# Mutating a minibinder against flagellar assembly factor FliW

A tryptophan on a strand of the target, flagellar assembly factor FliW, marked the site addressed by this 94-residue minibinder. The site also held phenylalanines, isoleucines and loops bearing lysines and acidic residues. All structures and binding outcomes described here were computed, and none was measured.

Target sequence: MEIKTKAMGLVEIQDEQIIELVDGFYGFEEFHKYALLDSGKEPFFWVQSLDDQNLAFIVIDPFLFRPDYELDIDDELLKPIEAESPKDLLVFALVTIPPAGSPITANLQGPLIINKKNKKAFQAVLNDGKWNTKHDILAELNAAGRN

Starting binder: MSSKEYLEENFGVLKLYEVFTEEELEEIRKASKKLAKAYKKSKKYKDWKGELEELSELAEELAEKHGIPLNDVVWFVIVYFGGDGPFSFLLVPR

Predicted structure:
């Protein structure tokens, strides 16, 4: 399947790359269909809207830099994506690349949660107080990877 | 290694500053600032979508003109001109 993206032009995707955000992202609630794409720039991926070729989000696997990351999500929030087990979940953190002199950050408080079986997804809000919206990715990698 | 150094080594260290003319770089800067201003006025995508489209079209034009993969131009713009605009913020849920 080919899709048109503004950032990468025509891109060939497989059906398993297509996800449906049941309520969209915060601020982008009208956009439900996305493709998970390699960005060509490790370790980042694109979450590209299928309805607006100019709309895409950069995401990262949060466990790469924060292996102690925990998802404390009420089962009621998992019902719309029909998830029955944590093992069925794929998790991404949305990334901000800020002005020069500021760190690259990941939003660990508002992760993208995907059910691997049906590709339904939602953006969660974690409220346990451990995670914030601006985790410094490189600082966390240095701390986790201690020589 | 700082975030800027990491991005320059891995994403934005492409020599596109040497490829694009000063006029082209200024066009990118102006479009990025216009997008940032629109985003600052409203966090609703519909209210700054047009400015994003303008910047994306400029990136596409530059990629075609110089024979550069569009993805490389897009990442160049994000890394060096993202600033306070929604490019950086588009990558973060609100």
């Amino acid at each position: 399947m080919e899709i048109k993206t503004k950032a990468m032009g025509l891109v060939e995707i497989q059906d398993e790359q297509i996800i449906e955000l049941v309520d969209g992202f915060y601020g982008f609630e009208e956009f439900h269909k996305y493709a998970l794409l390699d960005s060509g720039k490790e370790p980042f991926f694109w979450v590209q809207s299928l309805d607006d070729q100019n709309l895409a989000f950069i995401v990262i696997d949060p466990f790469l830099f924060r292996p102690d990351y925990e998802l404390d999500i009420d089962d009621e929030l998992l019902k719309p994506i029909e998830a029955e087990s944590p093992k069925d979940l794929l998790v991404f953190a949305l990334v901000t690349i800020p002005p020069a002199g500021s760190p690259i950050t990941a939003n660990l408080q508002g992760p993208l949660i995907i059910n691997k079986k049906n590709k339904k997804a939602f953006q969660a809000v974690l409220n346990d107080g451990k995670w914030n919206t601006k985790h410094d990715i490189l600082a966390e990698l240095n701390a986790a990877g201690r020589n | 290694m700082s975030s800027k150094e990491y991005l320059e080594e891995n994403f934005g260290v492409l020599k596109l500053y040497e490829v694009f003319t000063e006029e082209e770089l200024e066009e990118i800067r102006k479009a990025s600032k216009k997008l940032a201003k629109a985003y600052k006025k409203s966090k609703k995508y519909k209210d700054w979508k047009g400015e994003l489209e303008e910047l994306s079209e400029l990136a596409e034009e530059l990629a075609e003109k110089h024979g550069i993969p569009l993805n490389d131009v897009v990442w160049f713009v994000i890394v060096y001109f993202g600033g306070d605009g929604p490019f950086s913020f588009l990558l973060v849920p609100r």

Each round mutated the best design so far, called the template.

## Round 1: S3A, N10L, F11Y, L70E

Engineered into the template, S3A, N10L, F11Y and L70E loosened predicted binding. In binder helix 1, Ser3 had hydrogen-bonded to the backbone of target Ile104, Phe11 had rested against target Lys41 and Phe44, and Asn10 had no steady partner. Leu70, in helix 5, had touched target Ala7. The variant could not be placed reliably, so the lost hydroxyl and the charge introduced at a nonpolar contact were only possible causes.

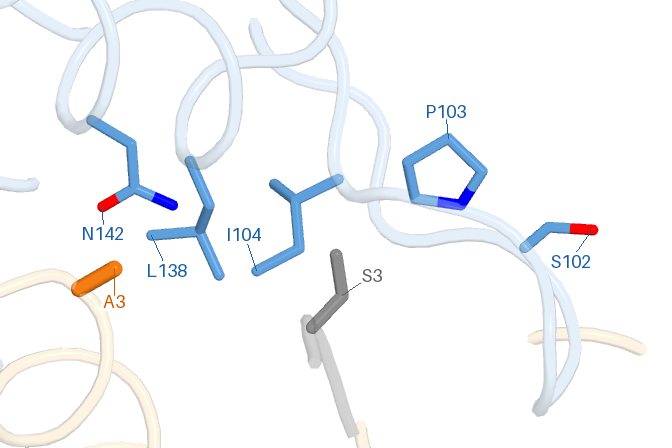
S3A near target Pro103 and Ile104, with the variant overlaid on the template's pose (old side chain gray, new orange, target residues blue). Throughout, dashed lines are the polar contacts of just the one model drawn; the text counts only contacts that most of the models share.

## Round 2: I68M, W75N, L90F, V92A

For I68M, W75N, L90F and V92A, the computed verdict was a greatly impaired binder. Trp75 of binder helix 5 had nestled among target Lys41, Phe44, Trp46, Ile58 and Ile97. In the binder's loops, Leu90 had met target Phe28, while Ile68 and Val92 made little or no contact. No dependable pose emerged, but a small, polar asparagine seemed a poor substitute for an indole on this largely hydrophobic patch.

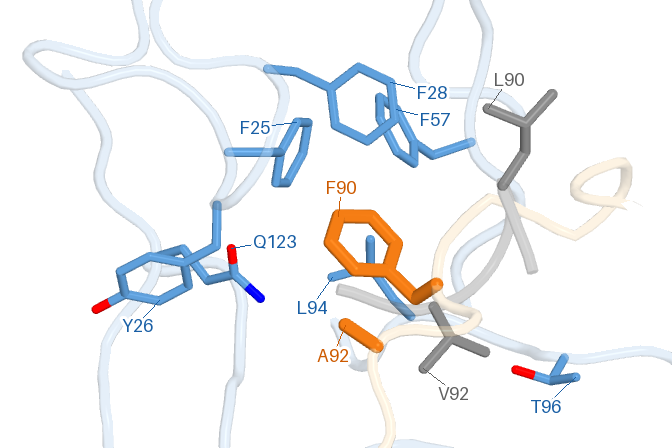
L90F and V92A near target Tyr26, Phe28 and Phe57, with the variant overlaid on the template's pose.

## Round 3: Y6L, K49E, D72L, L91E

The variant carrying Y6L, K49E, D72L and L91E behaved in prediction as a severely compromised binder. Binder Lys49 and Asp72 had formed salt bridges with target Asp52 and Lys41, while binder Tyr6 and Leu91 had touched target Leu138 and Val95. Reversing one bridging charge and deleting the other plausibly hurt, although the variant's placement was too uncertain to tell.

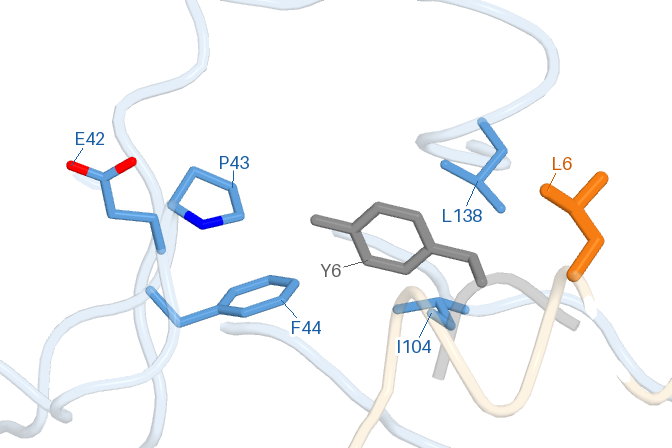
Y6L near target Phe44, Ile104 and Leu138, with the variant overlaid on the template's pose.

## Round 4: S56D

What S56D produced was much tighter predicted binding. Ser56, in binder helix 4, had touched target Lys6 and hydrogen-bonded to target Asn54. Aspartate kept both interactions and added a salt bridge to that lysine, while binder Glu60 traded its own bridge for a hydrogen bond to target Gln53. Position 56 was apparently the better place from which to pair with the lysine. This variant became the template.

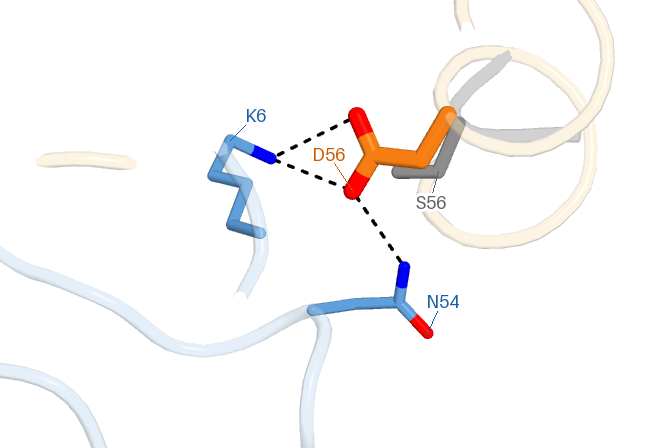
S56D with target Lys6 and Asn54.

## Round 5: N10R, F87I

Predicted binding after N10R and F87I improved. Arg10, in binder helix 1, just reached target Glu42, where asparagine had made no steady contact. Binder loop residue Phe87 had grazed target Thr96 and Ile97, whereas isoleucine had no lasting partner. Charge attraction may have helped, but such faint contacts explained little. Both mutations were kept.

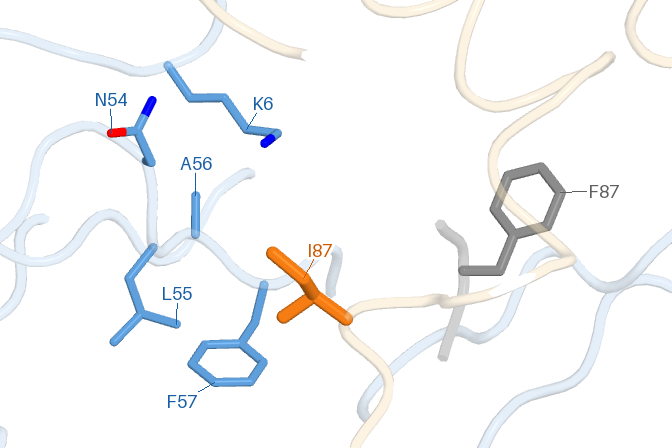
F87I with target Asn54, Leu55 and Phe57, the old binder overlaid on the new pose.

## Round 6: V19I, E61K, F89Y, L91A

Introduced together, V19I, E61K, F89Y and L91A tightened modelled binding. In the binder's terminal loop, Phe89 had leaned on target Phe28, whereas Tyr89 lay against target Phe57. Position 91 only skimmed the target before and after, and helical positions 19 and 61 made no steady contact. The new aromatic pairing was a possible cause, though it was not isolated. All four mutations joined the template.

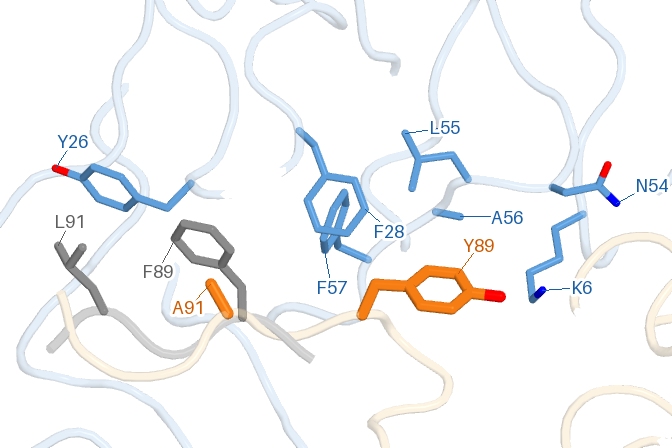
L91A and F89Y near target Tyr26, Phe28 and Phe57, the old binder overlaid on the new pose.

## Round 7: Y6S, I78Y

For Y6S with I78Y, the predicted verdict was an impaired binder. Ile78, in binder helix 5, had fitted against target Trp46 and Ile97. Tyrosine met target Lys6 instead, perhaps being too bulky for that space. Binder Ser6 lost the contact with target Leu138, and nearby Ser3 released target Pro103 and Ile104, so either mutation could have been responsible.

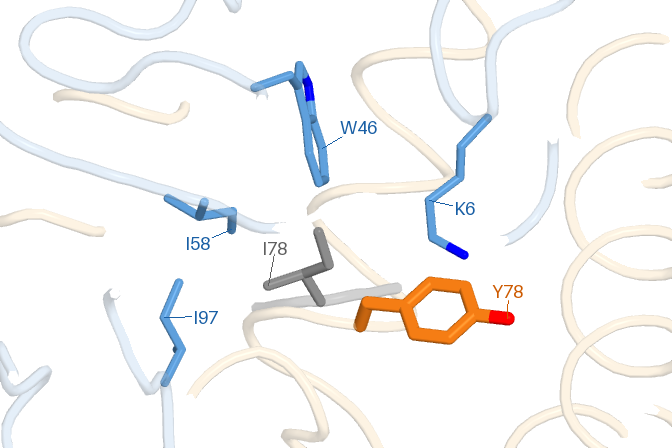
I78Y with target Lys6, Trp46, Ile58 and Ile97.

## Round 8: L52P, L70F

The L52P and L70F variant was modelled as a badly compromised binder. Binder Pro52 still touched target Asn54, but Phe70 only brushed the target loop around Ala7, where leucine had sat. The pose shifted, and binder Trp48 and Lys49 lost target Phe28 and Asp52. Proline, lacking a backbone amide hydrogen, may have distorted helix 4.

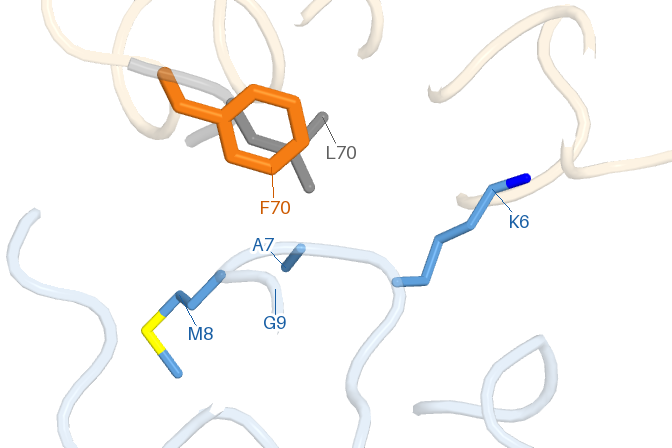
L70F beside target Lys6, Ala7, Met8 and Gly9.

## Round 9: D84Y, L90Q

What D84Y and L90Q produced was essentially unaltered predicted binding. Both binder loop positions had made only glancing contact. Now Tyr84 lay against target Lys6, and Gln90 against target Gly27 and Phe28, while binder Tyr45 lost target Leu55. The added contacts brought no evident net benefit, and the template stayed unchanged.

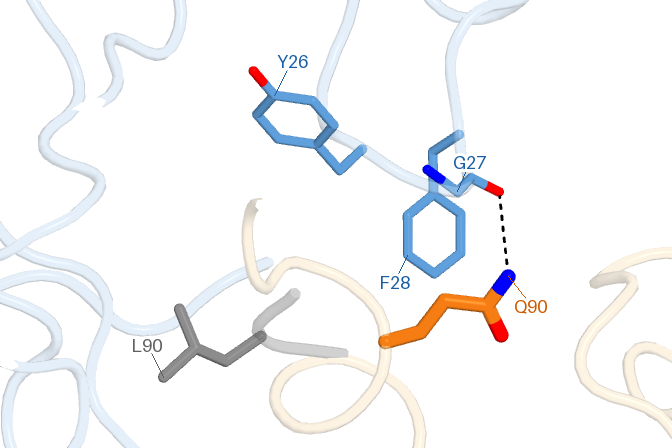
L90Q with target Tyr26, Gly27 and Phe28, the old binder overlaid on the new pose.

## Round 10: E60N

Computed binding after E60N remained comparable. The shorter asparagine in binder helix 4 gave up the hydrogen bond to target Gln53, suggesting that this bond was worth little, as is common where water can substitute. The template retained Glu60.

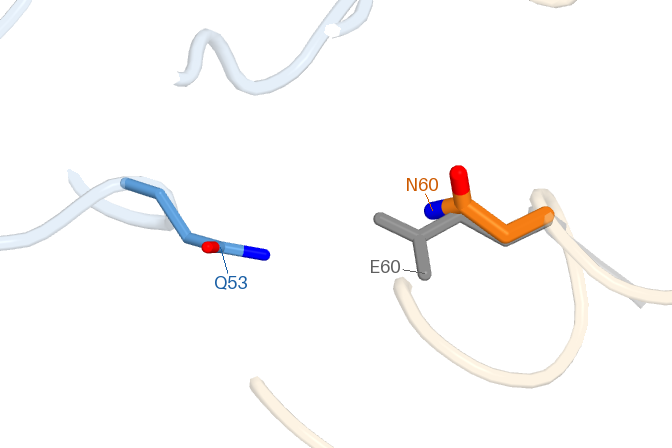
E60N with target Gln53.

## Round 11: S3L, R10E, Y89F, P93K

Built into the template, S3L, R10E, Y89F and P93K greatly loosened predicted binding. Binder Leu3 touched target Phe44, Ile104 and Ile137 but lacked serine's hydrogen bond. Glu10 lost arginine's bond to the backbone of target Glu42, whose charge it might also have repelled. In the binder's terminal loop, residue 89 moved from target Phe57 to Thr96, and residue 93 left target Thr133. No single loss could be blamed.

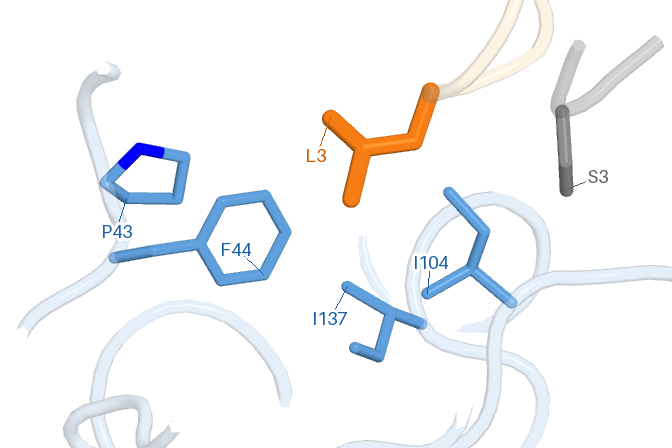
S3L with target Phe44, Ile104 and Ile137, the old binder overlaid on the new pose.

## Round 12: S3I, W75F, G82P, P93A

The computed verdict on S3I, W75F, G82P and P93A was a strongly impaired binder. Binder Phe75 retained target Lys41, Trp46 and Ile58 but lost Phe44 and Ile97, suggesting that the smaller ring could not span the patch. Binder Ile3 forfeited the hydrogen bond to target Ile104, and Ala93 lost target Thr133. Pro82 gave up only glycine's faint contact.

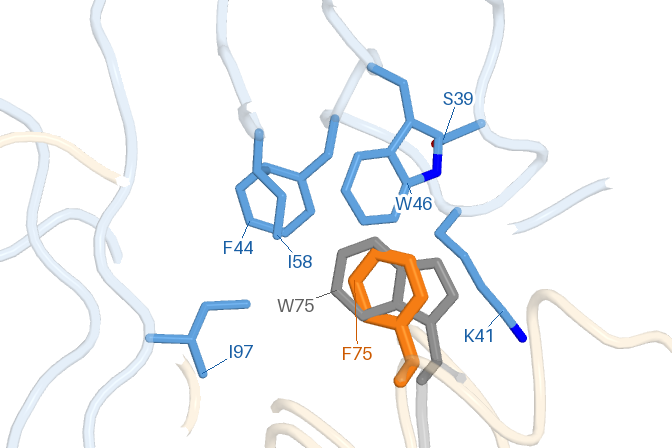
W75F among target Lys41, Phe44, Trp46, Ile58 and Ile97.

## Round 13: F11H, K49A, D72S, R94Y

The variant with F11H, K49A, D72S and R94Y behaved as a compromised binder in prediction. Binder His11 bonded to the backbone of target Glu42 but left target Phe44, and terminal residue 94 moved from target Tyr26 to Thr133 and Lys134. Binder Ala49 and Ser72 could not form the salt bridges to target Asp52 and Lys41, a likely cost shared with round 3.

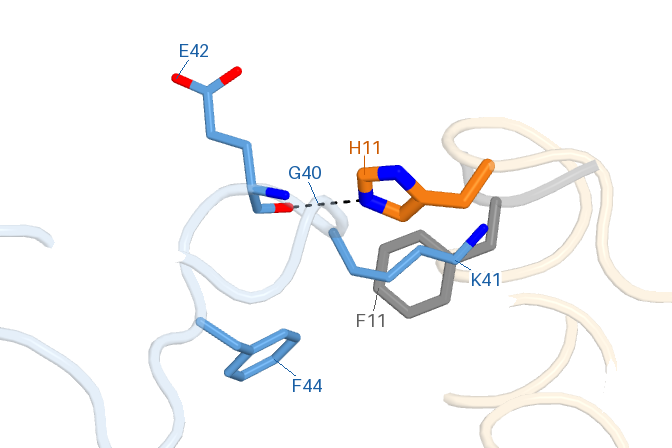
F11H with target Lys41, Glu42 and Phe44.

## Round 14: L70N, A91F

L70N and A91F produced weaker modelled binding. Binder Asn70 replaced leucine's nonpolar contact with a hydrogen bond to the backbone of target Ala7. Binder Phe91 reached target Phe57, whereas alanine had only skimmed the surface. These contacts did not clearly explain the decline, though stripping water from an amide can cost more than its bond repays.

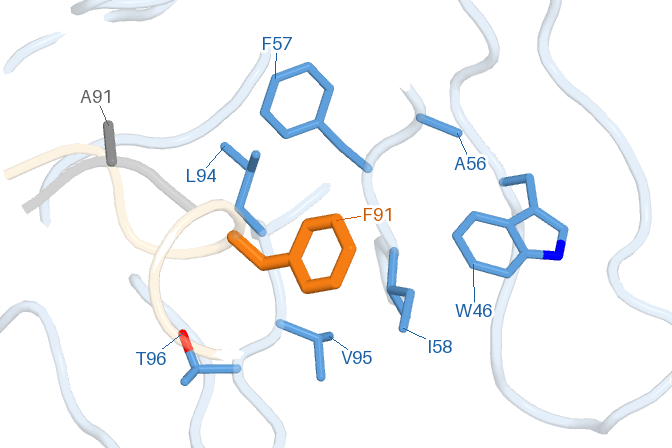
A91F near target Phe57, Val95 and Thr96, the old binder overlaid on the new pose.

## Round 15: K4V, V74M, W75F, R94V

Predicted binding after K4V, V74M, W75F and R94V deteriorated sharply. Binder Val4 settled against target Ala100, Met74 added target Lys6 to its contact with Ala7, and Val94 kept target Tyr26. Binder Phe75 again lost target Phe44 and Ile97, making it the likeliest cause, although it was never tested alone.

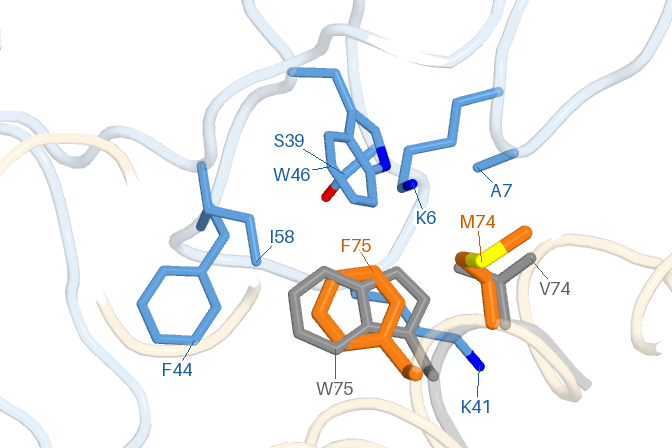
W75F and V74M with target Lys6, Ala7, Phe44 and Trp46.

## Round 16: N71Y, R94W

Engineered into the template, N71Y and R94W loosened computed binding. Tyr71, in binder helix 5, preserved the hydrogen bonds to the backbones of target Ala7 and Ser39 but left target Met8 to lie against Ser39 and Lys41. Binder Trp94 exchanged target Tyr26 for Gln109 and Gly110. The larger rings may have fitted less well, but the contacts left the cause open.

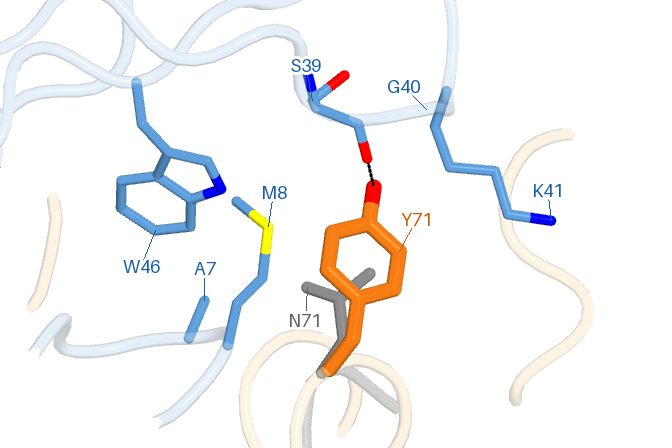
N71Y with target Ala7, Met8, Ser39 and Lys41.

## N10R, V19I, S56D, E61K, F87I, F89Y and L91A combined

The best design was the template from round 6. It was predicted to bind far better than the starting binder, with a confidently modelled interface.

Final binder: MSSKEYLEERFGVLKLYEIFTEEELEEIRKASKKLAKAYKKSKKYKDWKGELEELDELAEKLAEKHGIPLNDVVWFVIVYFGGDGPISYLAVPR

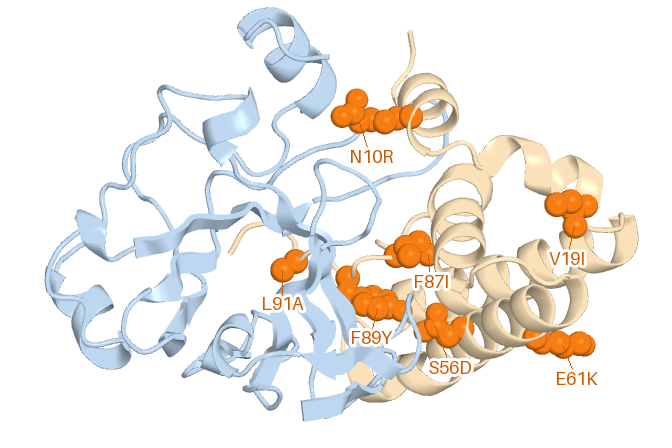
The whole final complex, with the target pale blue, the binder pale orange and side chains that differ from the start as orange spheres.

## What FliW wanted from a binder

The predictions favored a hydrophobic center on binder helix 5, with tryptophan at 75 spanning target Phe44, Trp46, Ile58 and Ile97, supported by aliphatic residues at 70 and 78 and asparagine at 71. Around it they favored complementary charges: binder Asp56 against target Lys6, the only gain traced to a single mutation, and binder Lys49 and Asp72 against target Asp52 and Lys41.

In binder helix 1, the preferred designs had serine at 3 to bond with the target backbone, aromatic rings at 6 and 11, and arginine at 10. In the terminal loop they had tyrosine at 89, against target Phe57. Position 60 tolerated losing its hydrogen bond.

With the caution that these mutations came in groups, the predictions argued against shrinking binder Trp75, removing the salt bridges at 49 and 72, placing proline within helix 4, making position 3 nonpolar, or putting bulky rings at 70, 71 and 78.